The target is a SET domain-containing protein from Cyanophyceae. Its binding site is built mostly from loops, with a few helix and strand residues, and mixes hydrophobic side chains with several lysines. The binder is a 69-residue minibinder. All structures and binding effects described here are computed by a model, not measured.

Target sequence: MIEVKKILNKGRGIIATQDIPKGTLLEVAPVEIFPFEQKQSISETEVFKYYFVQLSEYGKSKDVKRYLIFGLASLCNHEKKPNARVEWIENEIGLWSHLIALKDINKGEEVTLFYTNIDEYINADKFV

Starting binder sequence: QRERRRRLIEKLRTGQITVAELIAQLPGAGEALQTFADQIGRDEEDLDFENPDILNQFIVMLNIWFRDQ

Backbone model:
């Protein structure tokens, strides 16, 4: 349903290979959590470009966790009005990401997310 | 305009205005609310802004939404 493509002036992105109805589950991927004490180490590597922060982390603790999705969702570009979201699902195996369509996505359209941590990615292109 | 926006968001944070009052006074905040609801998998009408976690998350969204303005 989705594939990686090079997108002009945005590096890599995720493209719909077919029409995708609203609510479709596009990807299930495993997630690794990086606790706050690892933030400095991660920021010194290219991994910095790909981690996520949940909105629910803000305001609850200074120890904001960082989430790395081992999936195509990590390559989605940012938009203010995205057409997809990530839901975080924990089960007995561990933490998983569900990439979900927020609206109908036409074949050839880019799949986009809203980055809660966009300020950490100054110039907001994960792939320069 | 940037200073007015910061005051409105601070008034929302301290309970001096409601979310509805903020949206009426701040262009673009309605779109930020739609994006917020979508991101947490809720309908806008189901959002409970009396819950301080929900309110704080929306305020974080507003700051992100307007970061370039």
């Amino acid at each position: 349903m989705i594939e990686v493509k090079k997108i002009l002036n945005k590096g890599r992105g995720i493209i719909a290979t077919q029409d995708i109805p609203k609510g479709t589950l596009l990807e299930v991927a495993p997630v690794e959590i990086f606790p706050f004490e690892q933030k400095q180490s991660i920021s010194e590597t290219e991994v910095f470009k790909y981690y996520f922060v949940q909105l629910s982390e803000y305001g609850k603790s200074k120890d904001v966790k960082r989430y790395l999705i081992f999936g195509l969702a990590s390559l989605c570009n940012h938009e203010k009005k995205p057409n997809a979201r990530v839901e975080w699902i924990e089960n007995e195996i561990g933490l998983w990401s569900h990439l979900i369509a927020l609206k109908d996505i036409n074949k050839g359209e880019e799949v986009t997310l809203f980055y809660t941590n966009i300020d950490e990615y100054i110039n907001a292109d994960k792939f320069v | 305009q940037r200073e007015r926006r910061r005051r409105l968001i601070e008034k929302l944070r301290t309970g001096q205005i409601t979310v509805a009052e903020l949206i009426a006074q701040l262009p673009g905040a309605g779109e930020a609310l739609q994006t917020f609801a979508d991101q947490i998998g809720r309908d806008e009408e189901d959002l409970d802004f009396e819950n301080p976690d929900i309110l704080n998350q929306f305020i974080v969204m507003l700051n992100i939404w307007f970061r370039d303005q």

The binder initially meets the target through helices 3 and 4 and the loop that follows. Target F114 lies against binder T35, Q39, M61, I64 and W65, and target L55 against binder F36, Q57 and V60. Binder E31 forms a salt bridge with target K81. Each step mutates the best design so far and is compared with it.

## Step 1: D38V

Binder D38, in helix 3, rests against target L102. With valine there, the design scores below the start, and the mutation is dropped. The model cannot place the variant reliably, so contacts offer no explanation, although valine's weak preference for helices or the lost charge may contribute.

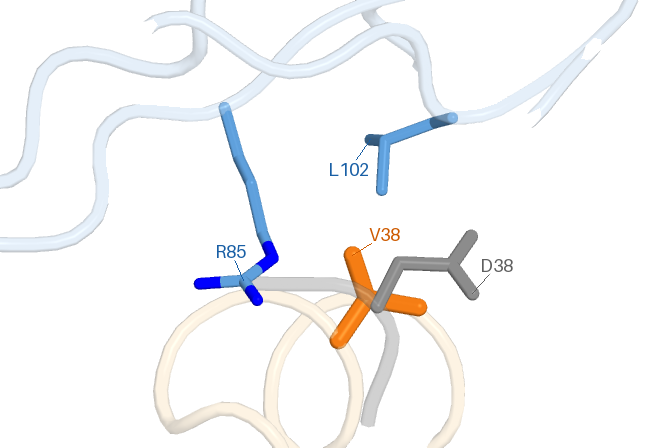
D38V near target R85 and L102, with the old side chain in gray, the new one in orange and target residues in blue. The close-ups each come from a single predicted structure, whose polar contacts are dashed; a bond that most other predictions lack is treated as absent in the text.

## Step 2: T35Y+N56Y

Binder T35, in helix 3, touches target F114 and hydrogen bonds to the K80 backbone, while binder N56, in helix 4, bonds to the backbone of target Y58. The double mutant is less likely to bind, by the model, and is discarded. No dependable pose emerges. The rings may crowd the interface, but neither mutation can be blamed individually.

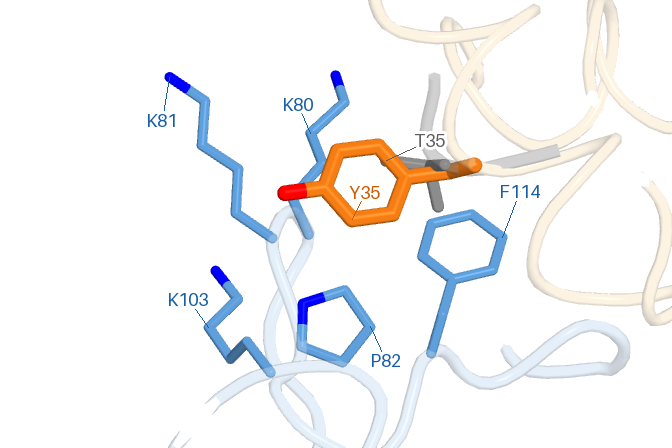
T35Y beside target K80, K81, P82 and F114.

## Step 3: T14A+M61Q

Binder T14, in helix 1, makes no consistent target contact, whereas M61, in helix 4, lies against target F114. The pair scores about level with the start, which is retained. The binder shifts: Q61 still touches F114, and binder I64 and R67 now reach target Y121. These additions may offset the loss of a hydrophobic side chain.

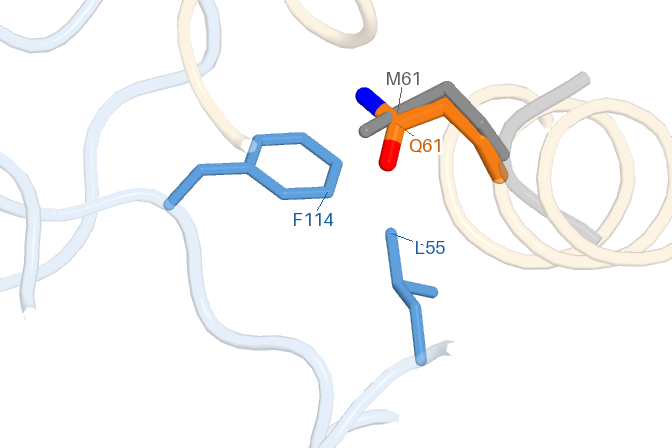
M61Q with target L55 and F114.

## Step 4: D53N

Binder D53, in helix 4, touches target K60. Replacing it with neutral asparagine leaves the score essentially unchanged, so the start remains the best design so far. N53 has no stable partner, but binder N63 gains target F127, and binder I64 gains target I118 and Y121. The K60 contact seems either minor here or compensated for.

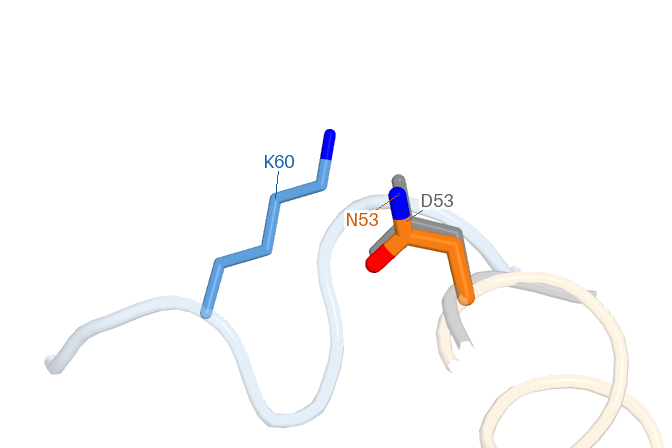
D53N with target K60.

## Step 5: T35W

Tryptophan replaces binder T35, which contacts target F114 and the K80 backbone. The variant scores below the start and is not kept. Its placement is uncertain, but the large indole plausibly does not fit where helix 3 approaches the target backbone, a reading consistent with step 2.

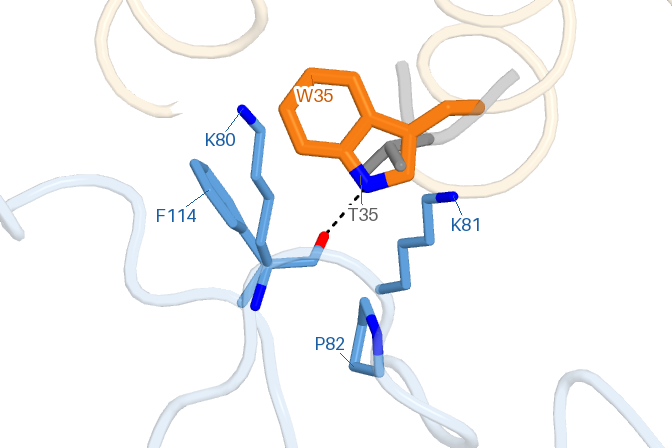
T35W among target K80, K81, P82 and F114.

## Step 6: T35D

The same threonine, lying against target F114 and bonded to the K80 backbone, becomes aspartate. By the model, this design is far less likely to bind, and the start stands. No reliable complex is predicted. Size is an unlikely cause; more probably, a carboxylate is costly to strip of water beside an aromatic ring.

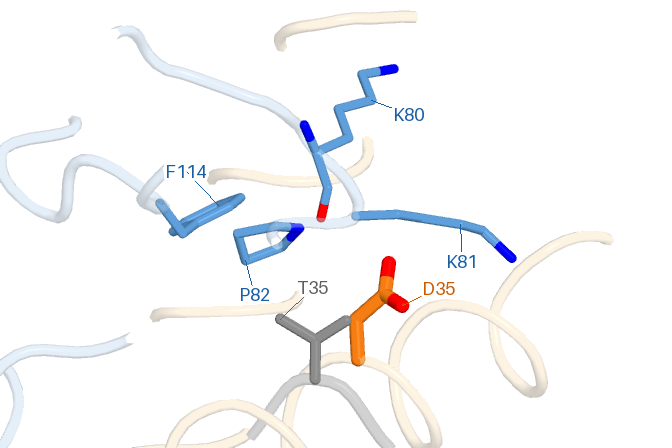
T35D among target K80, K81, P82 and F114.

## Step 7: Q57E

Binder Q57, in helix 4, sits against target L55 and S56. The glutamate variant scores above the start and becomes the best design so far. E57 touches S56 and gains no partner, so the contacts do not explain the improvement. Since the two side chains have similar shapes, the negative charge may suit this target loop, which carries K60.

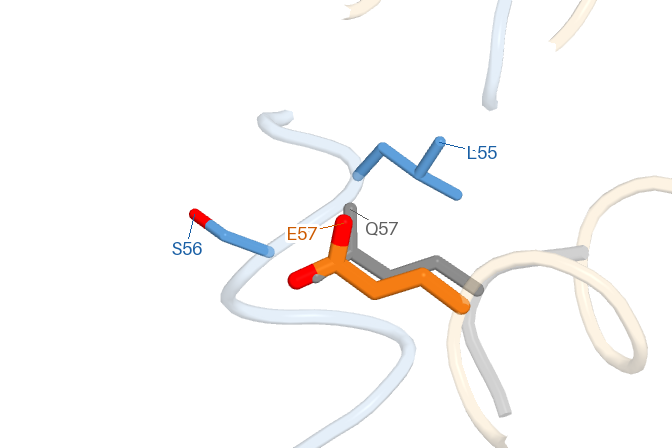
Q57E with target L55 and S56.

## Step 8: M61Q

Binder M61, which leans on target F114, becomes glutamine, now alone and with E57 present. The score falls far below that of the best design so far, and methionine stays. The model finds no convincing pose. A polar amide probably serves poorly against F114, and whatever compensated in step 3 seems absent here.

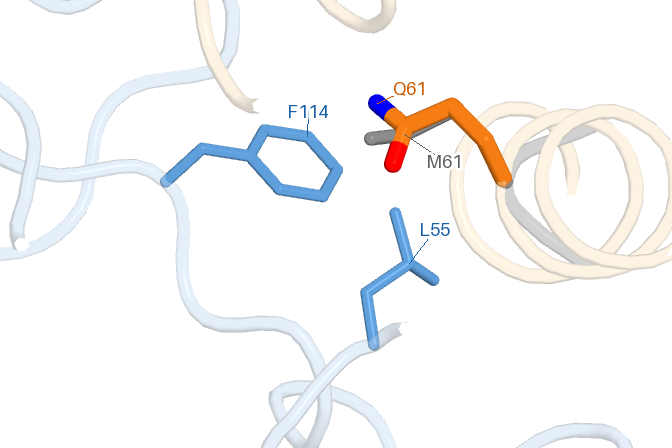
M61Q next to target L55 and F114.

## Step 9: T35V+W65Y

Binder T35 and W65 both touch target F114 and hydrogen bond with K80, against which W65, in helix 4, also rests. Together the mutations make binding more likely, by the model, and both are carried forward.

V35 keeps F114 but loses its hydrogen bond. Y65 retains its backbone hydrogen bond and packing with K80, though not the F114 contact in this pose, and binder D68 gains a salt bridge to K80. Valine offers a threonine-sized nonpolar surface, and the smaller ring at 65 may let K80 reach D68. The credit cannot be divided between them.

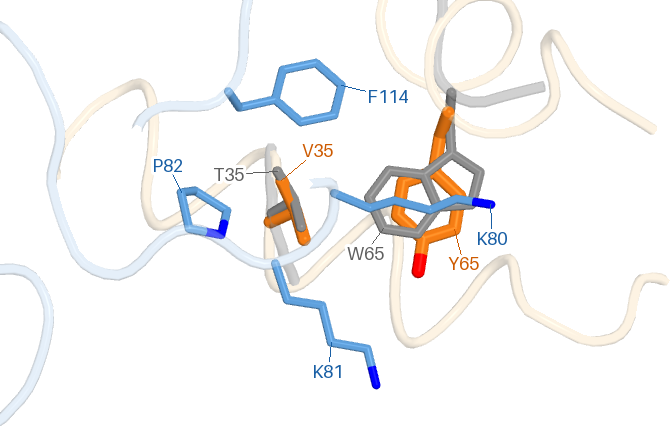
T35V+W65Y with target K80, K81, P82 and F114.

## Step 10: R67A

Binder R67, in the loop after helix 4, now contacts target I118 and D119. Shortening it to alanine gives a score below the best design so far, so arginine is retained. A67 only grazes D119, while binder V60 picks up target Y58. A methyl group is probably too short to cover this target helix.

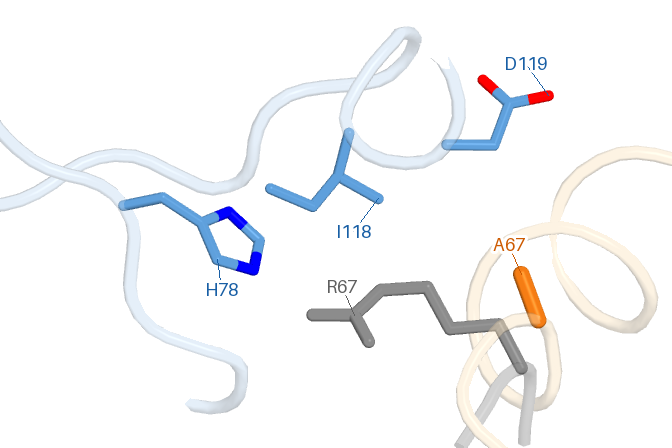
R67A near target H78, I118 and D119.

## Step 11: I64Q

Binder I64, in helix 4, lies against target F114 and T116. The model rates the glutamine variant more likely to bind, making it the best design so far. Q64 keeps both partners, extends to target I118 and D119, and hydrogen bonds to the D119 backbone, although binder Q39 loses F114. Glutamine's methylenes appear to preserve the packing while its amide reaches a polar group that isoleucine cannot use.

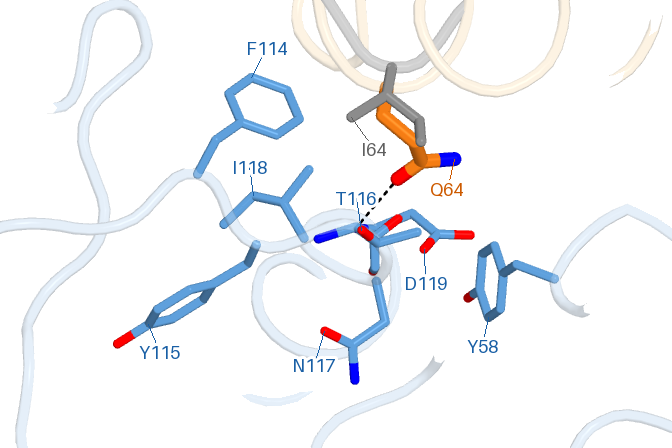
I64Q with target F114, T116, I118, D119 and their neighbours.

## Step 12: M61Q

Glutamine again replaces binder M61 against target F114, this time alongside V35, Q64 and Y65. The result scores far below the best design so far and is set aside. Once more, no trustworthy pose is found. With step 8, this suggests that position 61 needs a hydrophobic side chain in this binding arrangement; the tolerance in step 3 came with a shifted pose.

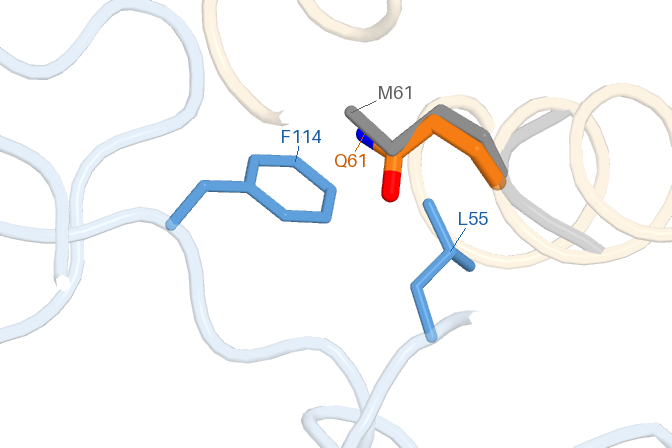
M61Q, overlaid on the earlier design's pose, with target L55 and F114.

## Step 13: T14A

Binder T14 has no persistent target partner. With alanine, the design is about as likely to bind, by the model, and the mutation is not adopted. A14 also makes no lasting contact, although binder V60 gains target G59. The position appears to matter little, though this later background cannot settle its role in step 3.

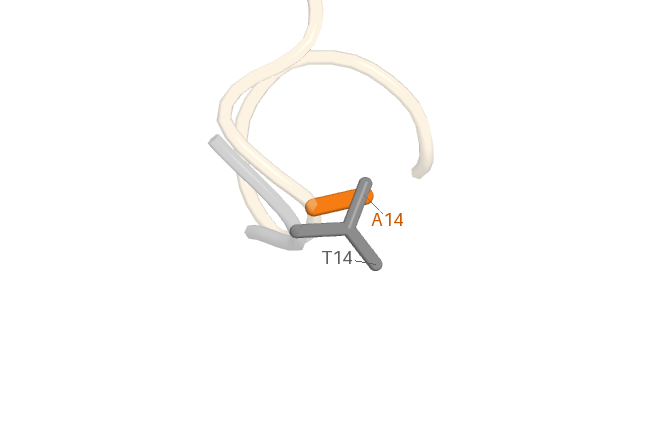
T14A, with no target residue close enough to be drawn.

## Step 14: D53F+E57V

Binder D53 now forms a salt bridge with target K60, and binder E57 touches target L55 and S56. This pair scores far below the best design so far, and both acidic residues are kept. The variant has no well-defined pose. Removing two negative charges near the K60 loop, and with them the salt bridge, is a likely cause, but the individual effects are unresolved.

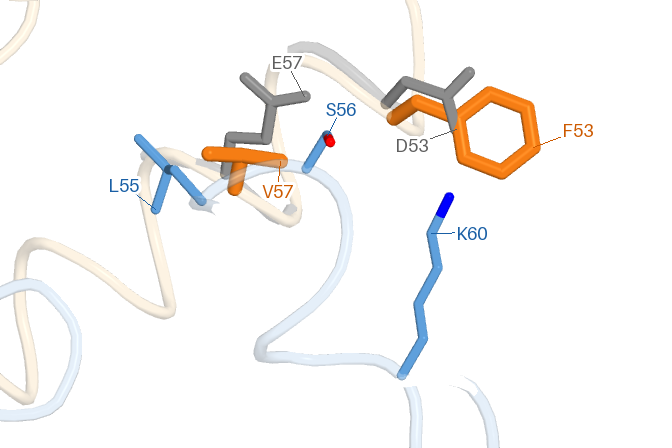
D53F+E57V, overlaid on the earlier design's pose, with target L55, S56 and K60.

## Step 15: E57K

Lysine reverses the charge of binder E57, beside target L55 and S56. Binding becomes far less likely, by the model, so glutamate remains. The binder cannot be positioned with confidence. Glutamate outperforms both glutamine and lysine here, which supports an electrostatic preference, perhaps involving target K60.

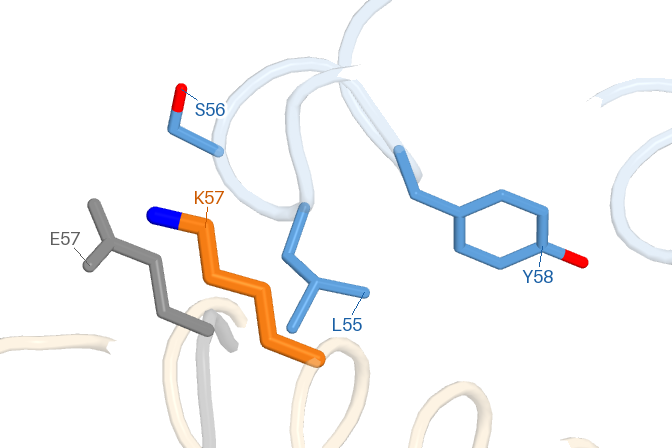
E57K with target L55, S56 and Y58.

## Step 16: R67L

Binder R67 touches target I122 in the current pose. Leucine scores above the best design so far and is kept. L67 contacts target I118, D119 and I122 together. It probably has the reach that alanine lacks and matches the two isoleucines better than flexible, charged arginine.

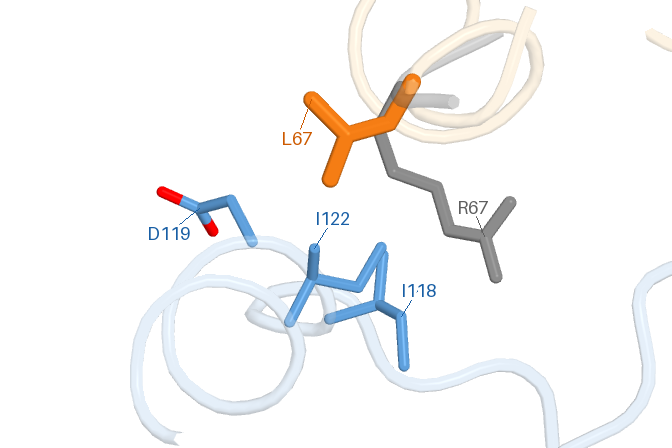
R67L with target I118, D119 and I122.

## The final design

The best design overall carries T35V+Q57E+I64Q+W65Y+R67L. It scores far above the start, and its interface is predicted with confidence.

Final binder sequence: QRERRRRLIEKLRTGQITVAELIAQLPGAGEALQVFADQIGRDEEDLDFENPDILNEFIVMLNQYFLDQ

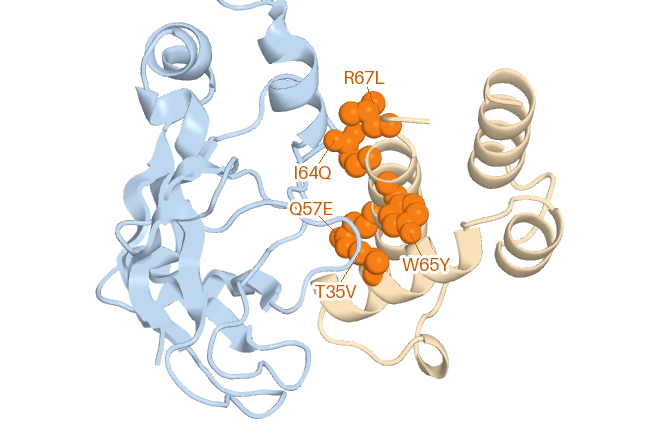
The final complex, with the target in pale blue, the binder in pale orange and side chains that differ from the start as orange spheres.

## What the target wants from a binder

The predictions favor a hydrophobic centre over target L55 and F114. Binder M61 spans both, supported by F36 and V60 on L55 and by V35 and Y65 on F114. Position 35 does best with a small, uncharged side chain, and position 65 accommodates an aromatic ring against target K80, although V35 and Y65 are tested only together. Toward the target helix, the model prefers glutamine at 64, which in the final pose hydrogen bonds to target D119 and the T116 backbone, and leucine at 67 against target I118 and I122.

Around this centre, the predictions favor acidic residues. Binder E31, D53 and D68 pair with target K81, K60 and K80, respectively, though E31 and D68 are never varied and D53N is neutral in the starting design. The clearest evidence for negative charge is at position 57.

The results argue against bulky aromatics or aspartate at binder position 35, valine at 38, lysine at 57, hydrophobic replacement of 53 and 57 together, glutamine at 61 in this pose, and shortening 67 to alanine.